The target is the methylmalonyl-CoA carboxyltransferase 1.3S subunit from Bacteroidota.

Target sequence: MNGQTRSVEVADKKAGVKKIAHTKATADTHIGTPLQGMLSKVFVKPGDQVKKNTPLFTIEAMKMETTITAPKDFKIEKVVLAEGNLVEADDLVLETN

Starting nanobody, numbered sequentially along the chain: EVQLVESGGGLVQPGGSLRLSCAASGSTFGTYMKAWYRQAPGKGRELVAGINSGGSTNYADSVKGRFTISRDNAKNTLYLQMNSLRPEDTAVYYCAFLIWDDSRNRPYMYWGQGTLVTVSS

Computed backbone of the complex, before any changes:
């Protein structure tokens, strides 16, 4: 349960400054982060047709890397967050069909 | 729905040992990570130990060499062997499984109810 969402997606503020102002995953076409950590790798691009077990992205937390893989086939419509962003649980990473 | 149930907590003297168990029921297919967290009174919840799907483990510095995470994938059970316990290990211990949640169409962290470990002389 995440009832407190104060993030506002801001496309571009100042160069070189990363802010935690991320949109939350709320729809069934959204894939969000499950953990607080760093989004260390994003393996997919807009337009990609991914198959079950395809790596999507990696979250680094507490010196451990967790790779999120696709549980089924779908298409990537948008990559919302880039590698290197610090994330909180439920921050939106990918949009799918 | 996925349900996680911890057991094995209790009162133990410093230097003692406990083994925590976490039994998972429901649809746990596609589990990405399993972990133990703990929360001491007045503090935030912190990672104690984690194991990813490939079997790689990590431990908080404060428990390395004393705690061992292990799993039995056939029984959907996660364990934490806690040796050489200290008063500062006193906390509620939670197991957590990171699983794809079909209804949310995203990875989601499922939590147990917690089991209290008290280390006191």
């Amino acid at each position: 349960m995440n009832g407190q969402t104060r993030s506002v997606e801001v496309a571009d503020k100042k160069a070189g400054v990363k802010k935690i102002a991320h949109t939350k995953a709320t729809a069934d076409t959204h894939i969000g982060t499950p953990l607080q950590g760093m989004l260390s790798k994003v393996f997919v691009k807009p337009g990609d047709q991914v198959k079950k077990n395809t790596p999507l992205f990696t979250i680094e937390a507490m010196k451990m890397e967790t790779t999120i893989t696709a549980p089924k086939d779908f298409k990537i419509e948008k990559v919302v967050l880039a590698e290197g962003n610090l994330v909180e649980a439920d921050d939106l990473v990918l949009e799918t069909n | 729905e996925v349900q996680l149930v911890e057991s094995g907590g209790g009162l133990v003297q410093p230097g003692g040992s406990l083994r925590l168990s976490c039994a998972a029921s429901g649809s746990t297919f596609g589990t990405y990570m399993k972990a133990w967290y703990r929360q001491a009174p007045g503090k935030g919840r912190e990672l104690v130990a984690g194991i990813n799907s490939g079997g790689s483990t990590n431990y908080a510095d404060s428990v390395k060499g004393r705690f061992t995470i292990s799993r039995d994938n056939a029984k959907n059970t996660l364990y934490l062997q806690m040796n050489s316990l200290r008063p500062e290990d006193t906390a509620v211990y939670y197991c957590a499984f990171l699983i794809w949640d079909d209804s949310r169409n995203r990875p989601y962290m499922y939590w147990g109810q917690g089991t209290l470990v008290t280390v006191s002389s």

All the structures and outcomes below came from a structure prediction model, not from measurement, and real binding may differ.

The first design changed N to Q at position 52, in the binder's CDR2, and it outperformed the starting sequence in silico. N52 had only grazed the target's M64 and E65. Glutamine carries the same amide on a side chain one carbon longer, and Q52 formed hydrogen bonds with the target's T66 and the backbone of E65. The extra reach probably accounted for the gain, even though the binder's N58 stopped resting against target K63. Q52 was carried forward into the running best.

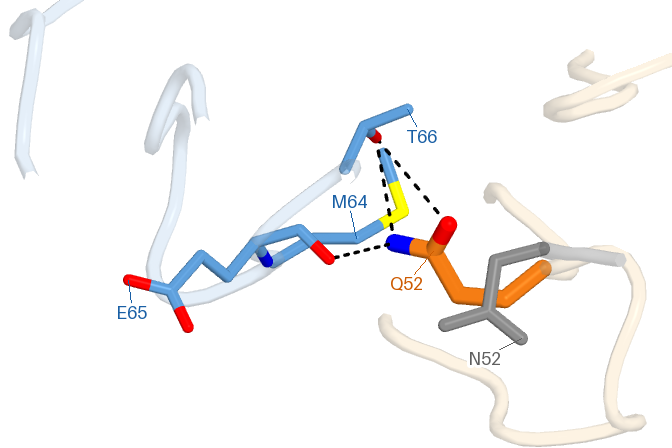
N to Q at position 52 beside target M64, E65 and T66, with the old side chain in gray, the new one in orange and the target's residues in blue. Each close-up shows one of several predicted models, with close polar atoms joined by dashes; only those that persist from model to model count as bonds in the text.

Next came two substitutions together, N to I at position 58 in CDR2 and R to L at position 104 in CDR3. The pair was predicted to be tolerated, with no real change from the running best. I58 kept the asparagine's contact with target M64 but could not make its hydrogen bond to the backbone of K63. R104 had brushed the target's A27 and D28, whereas L104 found no lasting partner. Other contacts came and went: the binder's R106, for example, traded a hydrogen bond to the backbone of target A27 for a salt bridge with D90. The gains and losses may have cancelled, and neither substitution was kept.

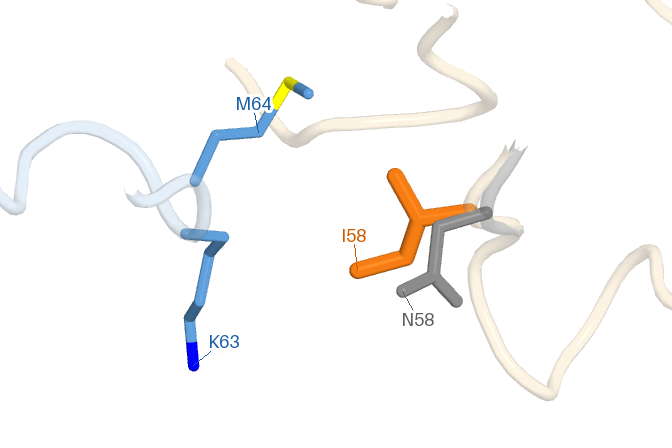
N to I at position 58 near target K63 and M64, with the old binder superimposed on the new pose.

Changing Y to W at position 32, in CDR1, was predicted to be severely damaging. Y32 had lain against the target's I68 and T69 and formed a hydrogen bond with the T69 backbone. With tryptophan there, the model could no longer place the binder reliably, so there were no new contacts to interpret. A plausible explanation is that the larger, fused ring did not fit against this target strand. Y32 stayed.

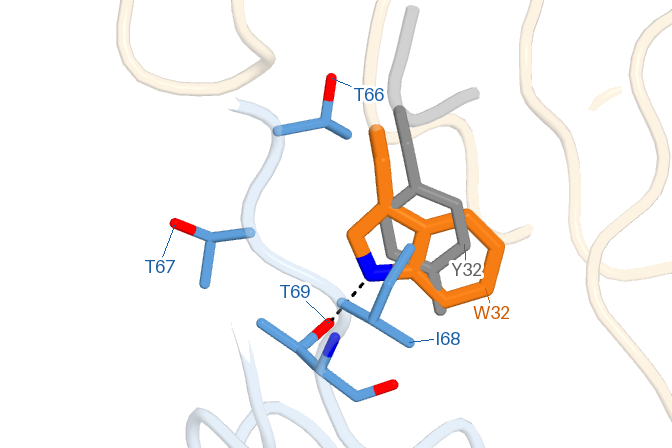
Y to W at position 32, alongside target T66, T67, I68 and T69.

A design with R to S at position 106, in CDR3, outperformed the running best in silico by a wide margin. The long arginine had reached out to the target's A25 and the backbone of A27. Serine instead sat against target G32 and formed a hydrogen bond with its backbone. Next door, the binder's N105 gained a hydrogen bond to the backbone of target H30 and gave up one to K72, while binder M109 lost contact with target L35.

Glycine has no side chain to shield its backbone, so a small polar residue can come very close to it. Serine probably let CDR3 settle along the target strand that holds H30 and G32. This design became the running best.

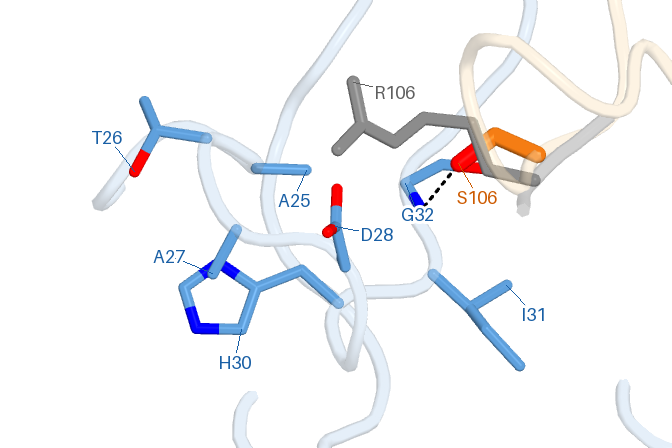
R to S at position 106, with the target stretch from A25 to D28 and residues H30, I31 and G32.

The substitution of N to D at position 58 made no appreciable difference in silico. In the running best, N58 leaned on target M64, while the aspartate only skimmed K63 and M64. A negative charge near a lysine might look useful, but no salt bridge appeared. As with isoleucine earlier, the result suggested that little depended on this asparagine's amide. The running best was unchanged.

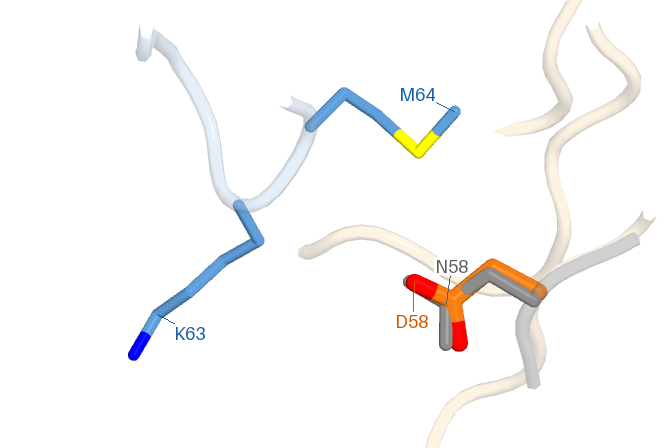
N to D at position 58, next to target K63 and M64.

With L to F at position 98, in CDR3, the design underperformed in silico. L98 had rested on the target's P34 and T66. Phenylalanine kept those contacts and added L35 and I68, and the binder's Y32 also came into contact with target T66. The contacts did not explain the decline, although a rigid ring may have fitted the space less comfortably than leucine. Touching more of the target did not make a better design, and L98 was retained.

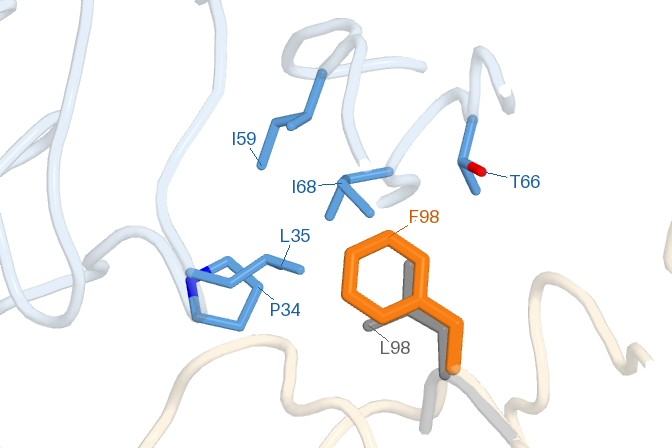
L to F at position 98 among target P34, L35, I59, T66 and I68.

Another design combined G to S at position 50, in CDR2, with Y to E at position 108, in CDR3. It was predicted to be damaging. G50 had been in glancing contact with target M64, and serine made no stable contact in its place. Y108 had lightly touched target P34, whereas glutamate put a negative charge near the target's negative D90. The binder's R104 gained a salt bridge to that same aspartate, but its Q52 lost the hydrogen bond to the backbone of target E65. Charge repulsion, a disturbed CDR2 or both could have been responsible. Both substitutions were dropped.

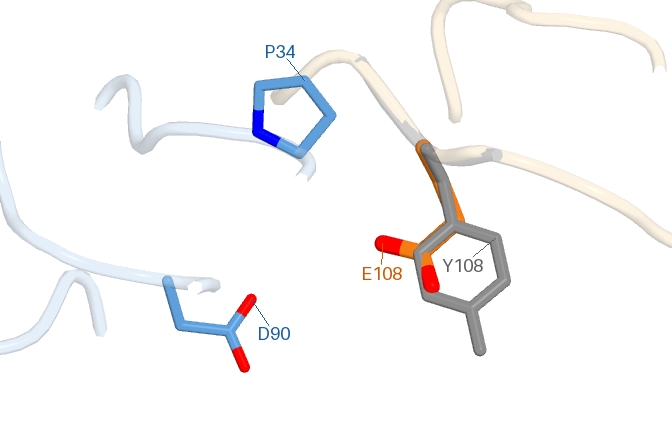
Y to E at position 108, shown with target P34 and D90.

Pairing N to G at position 58 with N to L at position 105, in CDR3, gave a design that badly underperformed in silico. Glycine left only faint contact with the target's M62 and M64, where N58 had leaned on M64. N105 had lain against target D28 and formed hydrogen bonds with the backbone at D28 and H30. Leucine cannot make such bonds with its side chain, and it lodged among target T29, I31, K72, F74 and T96 instead. Elsewhere, the binder's Y32 lost contact with target T69 and its Y37 with M62, and binder K64 came near the like charge of target K63.

Since position 58 had accepted other residues, the lost hydrogen bonds at 105 were a reasonable suspect, but glycine's flexibility could also have contributed. The design was set aside.

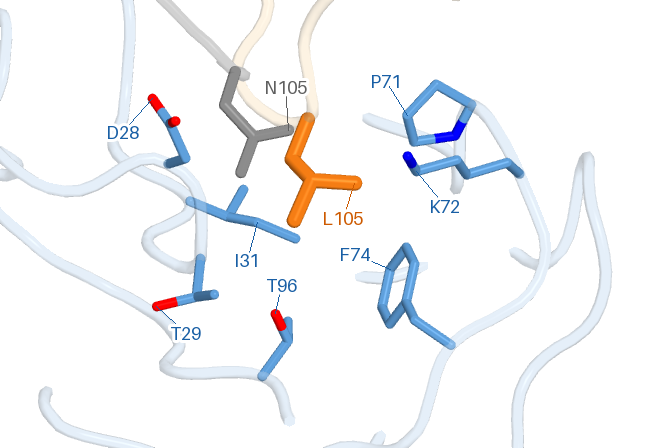
N to L at position 105, with target D28, T29, I31, P71, K72, F74 and T96.

A single substitution in CDR3, P to T at position 107, was predicted to be highly damaging. P107 had nestled against the target's P34 and I68, and the threonine variant had no dependable predicted position on the target. Proline offers a compact nonpolar ring and also restricts the backbone, so threonine may have cost both a snug fit and the shape of the loop. P107 remained.

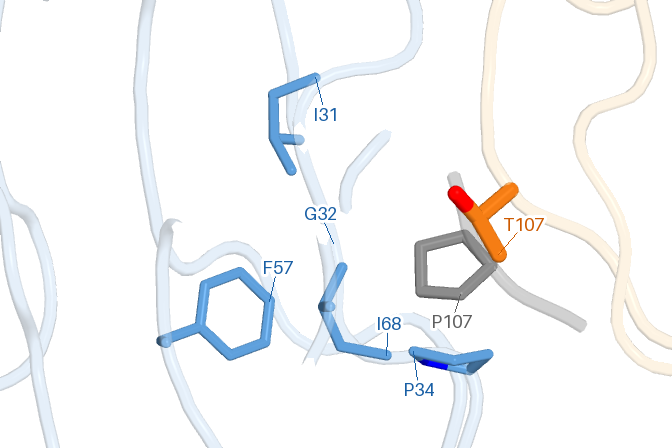
P to T at position 107, near target I31, G32, P34, F57 and I68.

The design carrying S to D at position 106 and P to V at position 107 also underperformed heavily in silico. It replaced both the serine bonded to the backbone of target G32 and the proline touching P34 and I68, and the model failed to settle on a binding arrangement. Aspartate lacks serine's hydroxyl donor, while valine is nonpolar but does not lock the backbone as proline does. Either could have unsettled the loop, and neither was adopted.

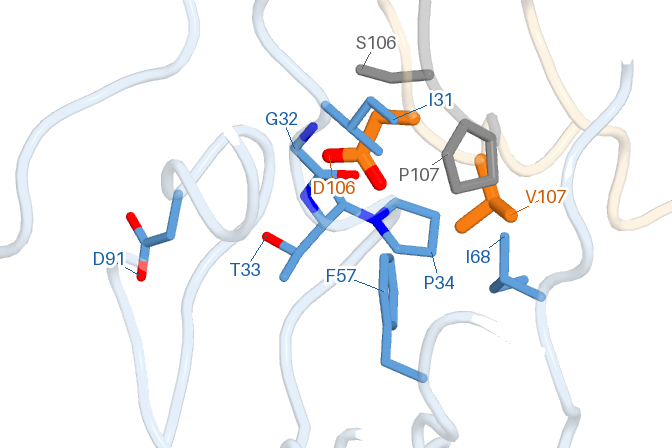
P to V at position 107 and S to D at position 106, overlaid on the earlier design's pose near target G32, P34 and I68.

On its own, P to M at position 107 was predicted to do severe damage. Methionine is hydrophobic and flexible, so in principle it could have taken over proline's contacts with target P34 and I68. Yet the predicted placement was again too uncertain to read. Nonpolar character alone did not appear to be enough here, and the running best kept its proline.

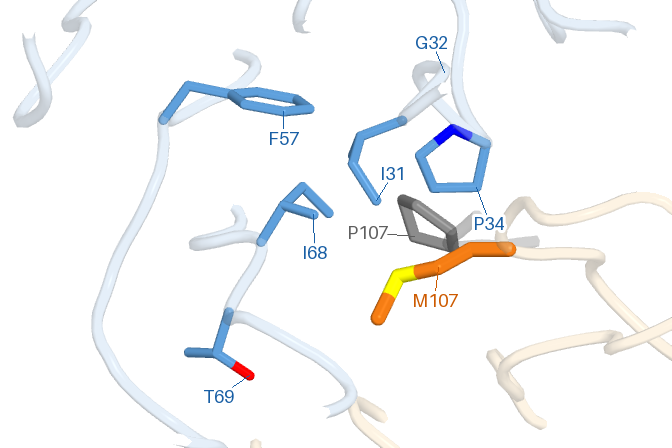
P to M at position 107, surrounded by target I31, G32, P34, F57, I68 and T69.

Two arginines then went in together, through Q to R at position 52 and S to R at position 103, in CDR3. The combination was predicted to be advantageous. R52 preserved the glutamine's hydrogen bond to the backbone of target E65 and also lay against M64. Arginine suits this double role, with a nonpolar stem and hydrogen bond donors at its tip. Position 103 had no persistent contact with the target before or after. The visible change was therefore at 52, but neither substitution was tested alone, so the credit could not be divided. Both entered the running best.

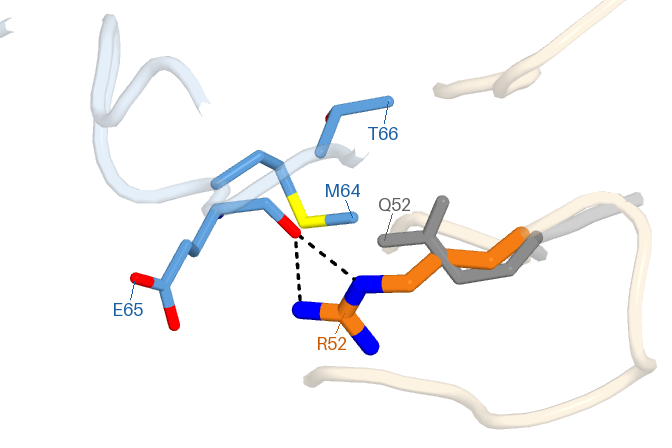
Q to R at position 52, beside target M64, E65 and T66.

When G to E at position 50 was tried, the design underperformed sharply in silico. Glutamate, like glycine, made only marginal contact with target M64. The larger changes were around it: the binder's L47, R52 and N58 all lost their contacts with that methionine, while binder M109 picked one up. Glycine probably left room for M64 to sit among these neighbours, and a bulky, charged side chain disrupted the arrangement. This would also fit the earlier decline in the design containing S50. G50 was kept.

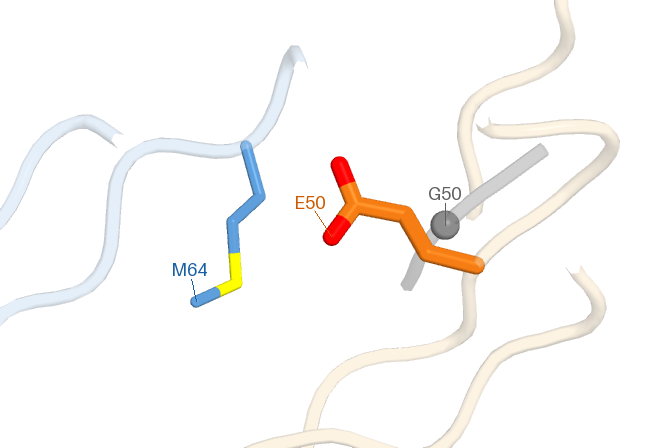
G to E at position 50, next to target M64.

The substitution of Y to F at position 32 was predicted to be tolerated, leaving the design about level with the running best. Phenylalanine still lay against the target's I68 and T69, although the hydrogen bond to the T69 backbone was gone. Taken with the tryptophan result, this suggested that a ring of the right size mattered more than the hydroxyl. With nothing gained, Y32 stayed.

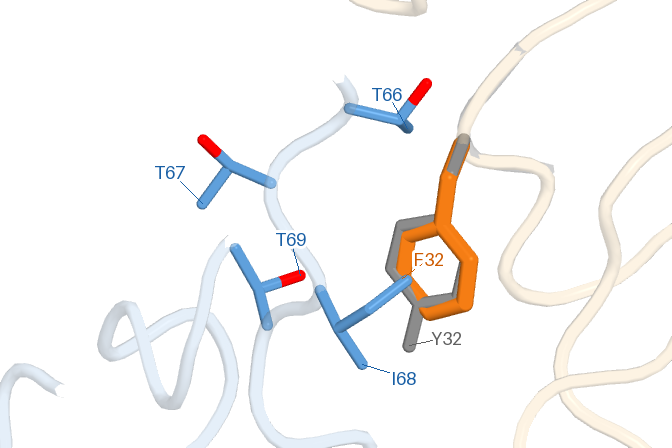
Y to F at position 32, alongside the target strand from T66 to T69.

A design with Y to F at position 108 performed on a par with the running best in silico. Both rings merely brushed target P34, so the tyrosine's hydroxyl seemed to contribute little. The substitution was not carried forward.

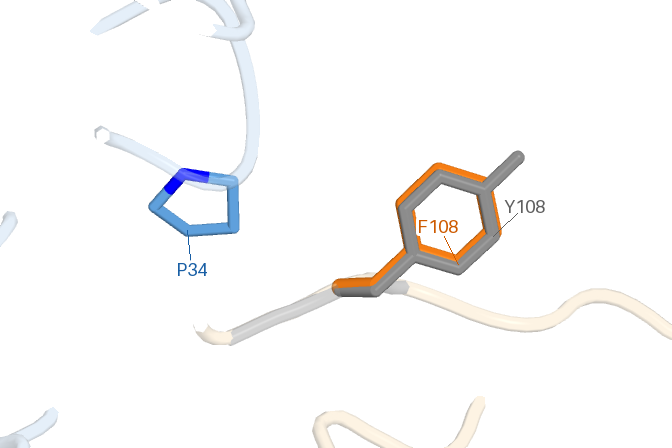
Y to F at position 108, near target P34.

Replacing Y with L at position 108 was likewise predicted to be tolerated, with no benefit. Leucine kept the same slight contact with target P34, which implied that this peripheral position did not need an aromatic ring at all. The running best retained Y108.

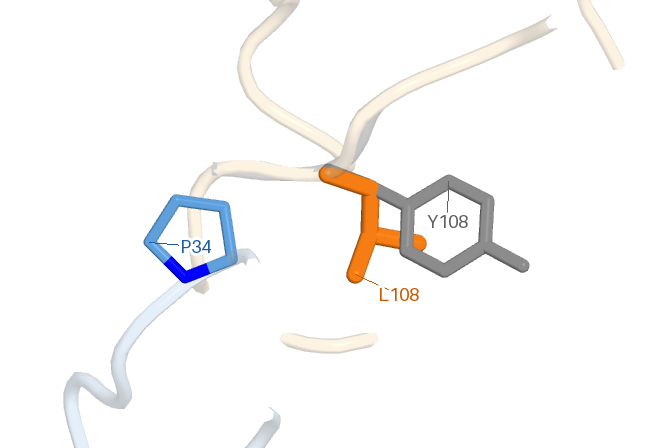
Y to L at position 108, shown with target P34.

With P to A at position 107, the prediction was one of major damage. The proline that had met target P34 and I68 gave way to a methyl side chain, and the model produced no trustworthy complex. Alanine is small, so excess bulk could not be the common explanation at this position. Small, polar and long nonpolar replacements had all fared poorly, pointing to proline's own ring and backbone constraint. P107 was left in place.

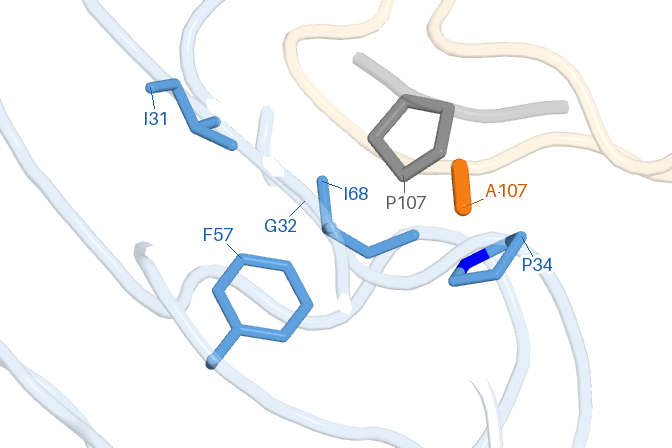
P to A at position 107, superimposed on the earlier design's pose with target I31, G32, P34, F57 and I68.

A design joining G to I at position 50 with L to T at position 98 underperformed the running best in silico by a large margin. Where glycine had hardly met target M64, isoleucine pressed against both M62 and M64. The smaller T98 kept leucine's contact with target P34 but lost T66. The binder shifted on the target: its M33 left M64, its Y37 lost both its side-chain contact and its backbone hydrogen bond with M62, and its M109 reached L35. Crowding at 50 would agree with the other variants there, though the loss of leucine may have mattered too. Neither substitution was kept.

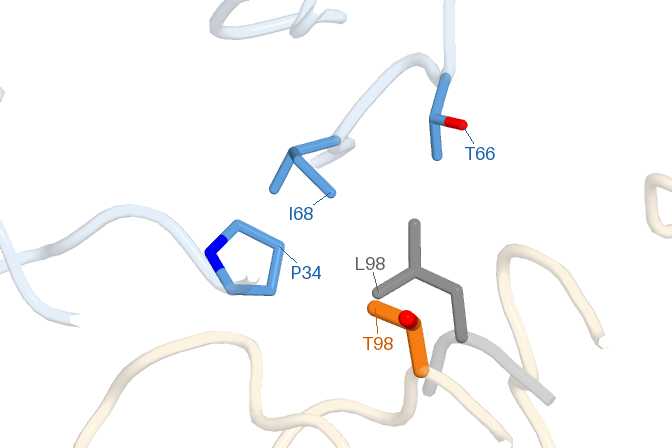
L to T at position 98, with target P34, T66 and I68.

The best design overall was the one that introduced R52 and R103. It differed from the start by N to R at position 52, S to R at position 103 and R to S at position 106. It far outperformed the starting nanobody in silico, and its interface was predicted with confidence.

Final sequence: EVQLVESGGGLVQPGGSLRLSCAASGSTFGTYMKAWYRQAPGKGRELVAGIRSGGSTNYADSVKGRFTISRDNAKNTLYLQMNSLRPEDTAVYYCAFLIWDDRRNSPYMYWGQGTLVTVSS

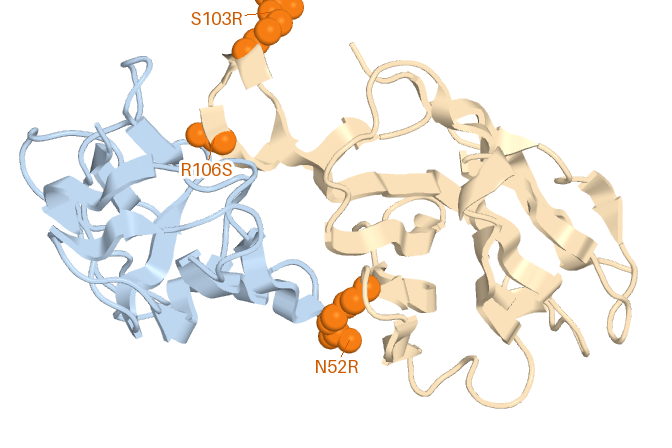
The whole final complex, with the target in pale blue, the binder in pale orange and the side chains that differ from the start as orange spheres.

For this target, the predictions favor a CDR3 that lies close along the target backbone from D28 to G32. That calls for small polar side chains on the binder: N105 bonded to D28 and H30, and above all S106, whose fit against G32 accompanied the largest gain. Beside them, the target's P34, T66, I68 and T69 favor nonpolar partners of the right shape, namely proline at binder position 107, leucine at 98, and tyrosine or phenylalanine at 32. The binder's W100 also covers target I31, I68 and P71, though it was never varied.

At the target's M62 to E65, the predictions favor leaving room for M64, with glycine at binder position 50 and a long hydrogen bond donor, glutamine or arginine, at 52 to reach the E65 backbone. The binder's M33, Y37, L47, N58 and W111 complete this patch. Position 58 appears to accept isoleucine or aspartate, and position 108 phenylalanine or leucine, without gain. The predictions argue against replacing P107, putting tryptophan at 32 or phenylalanine at 98, and adding a side chain at 50. Less certainly, because these changes came in pairs, they also argue against a nonpolar residue at 105 and a negative charge at 108 near the target's D90.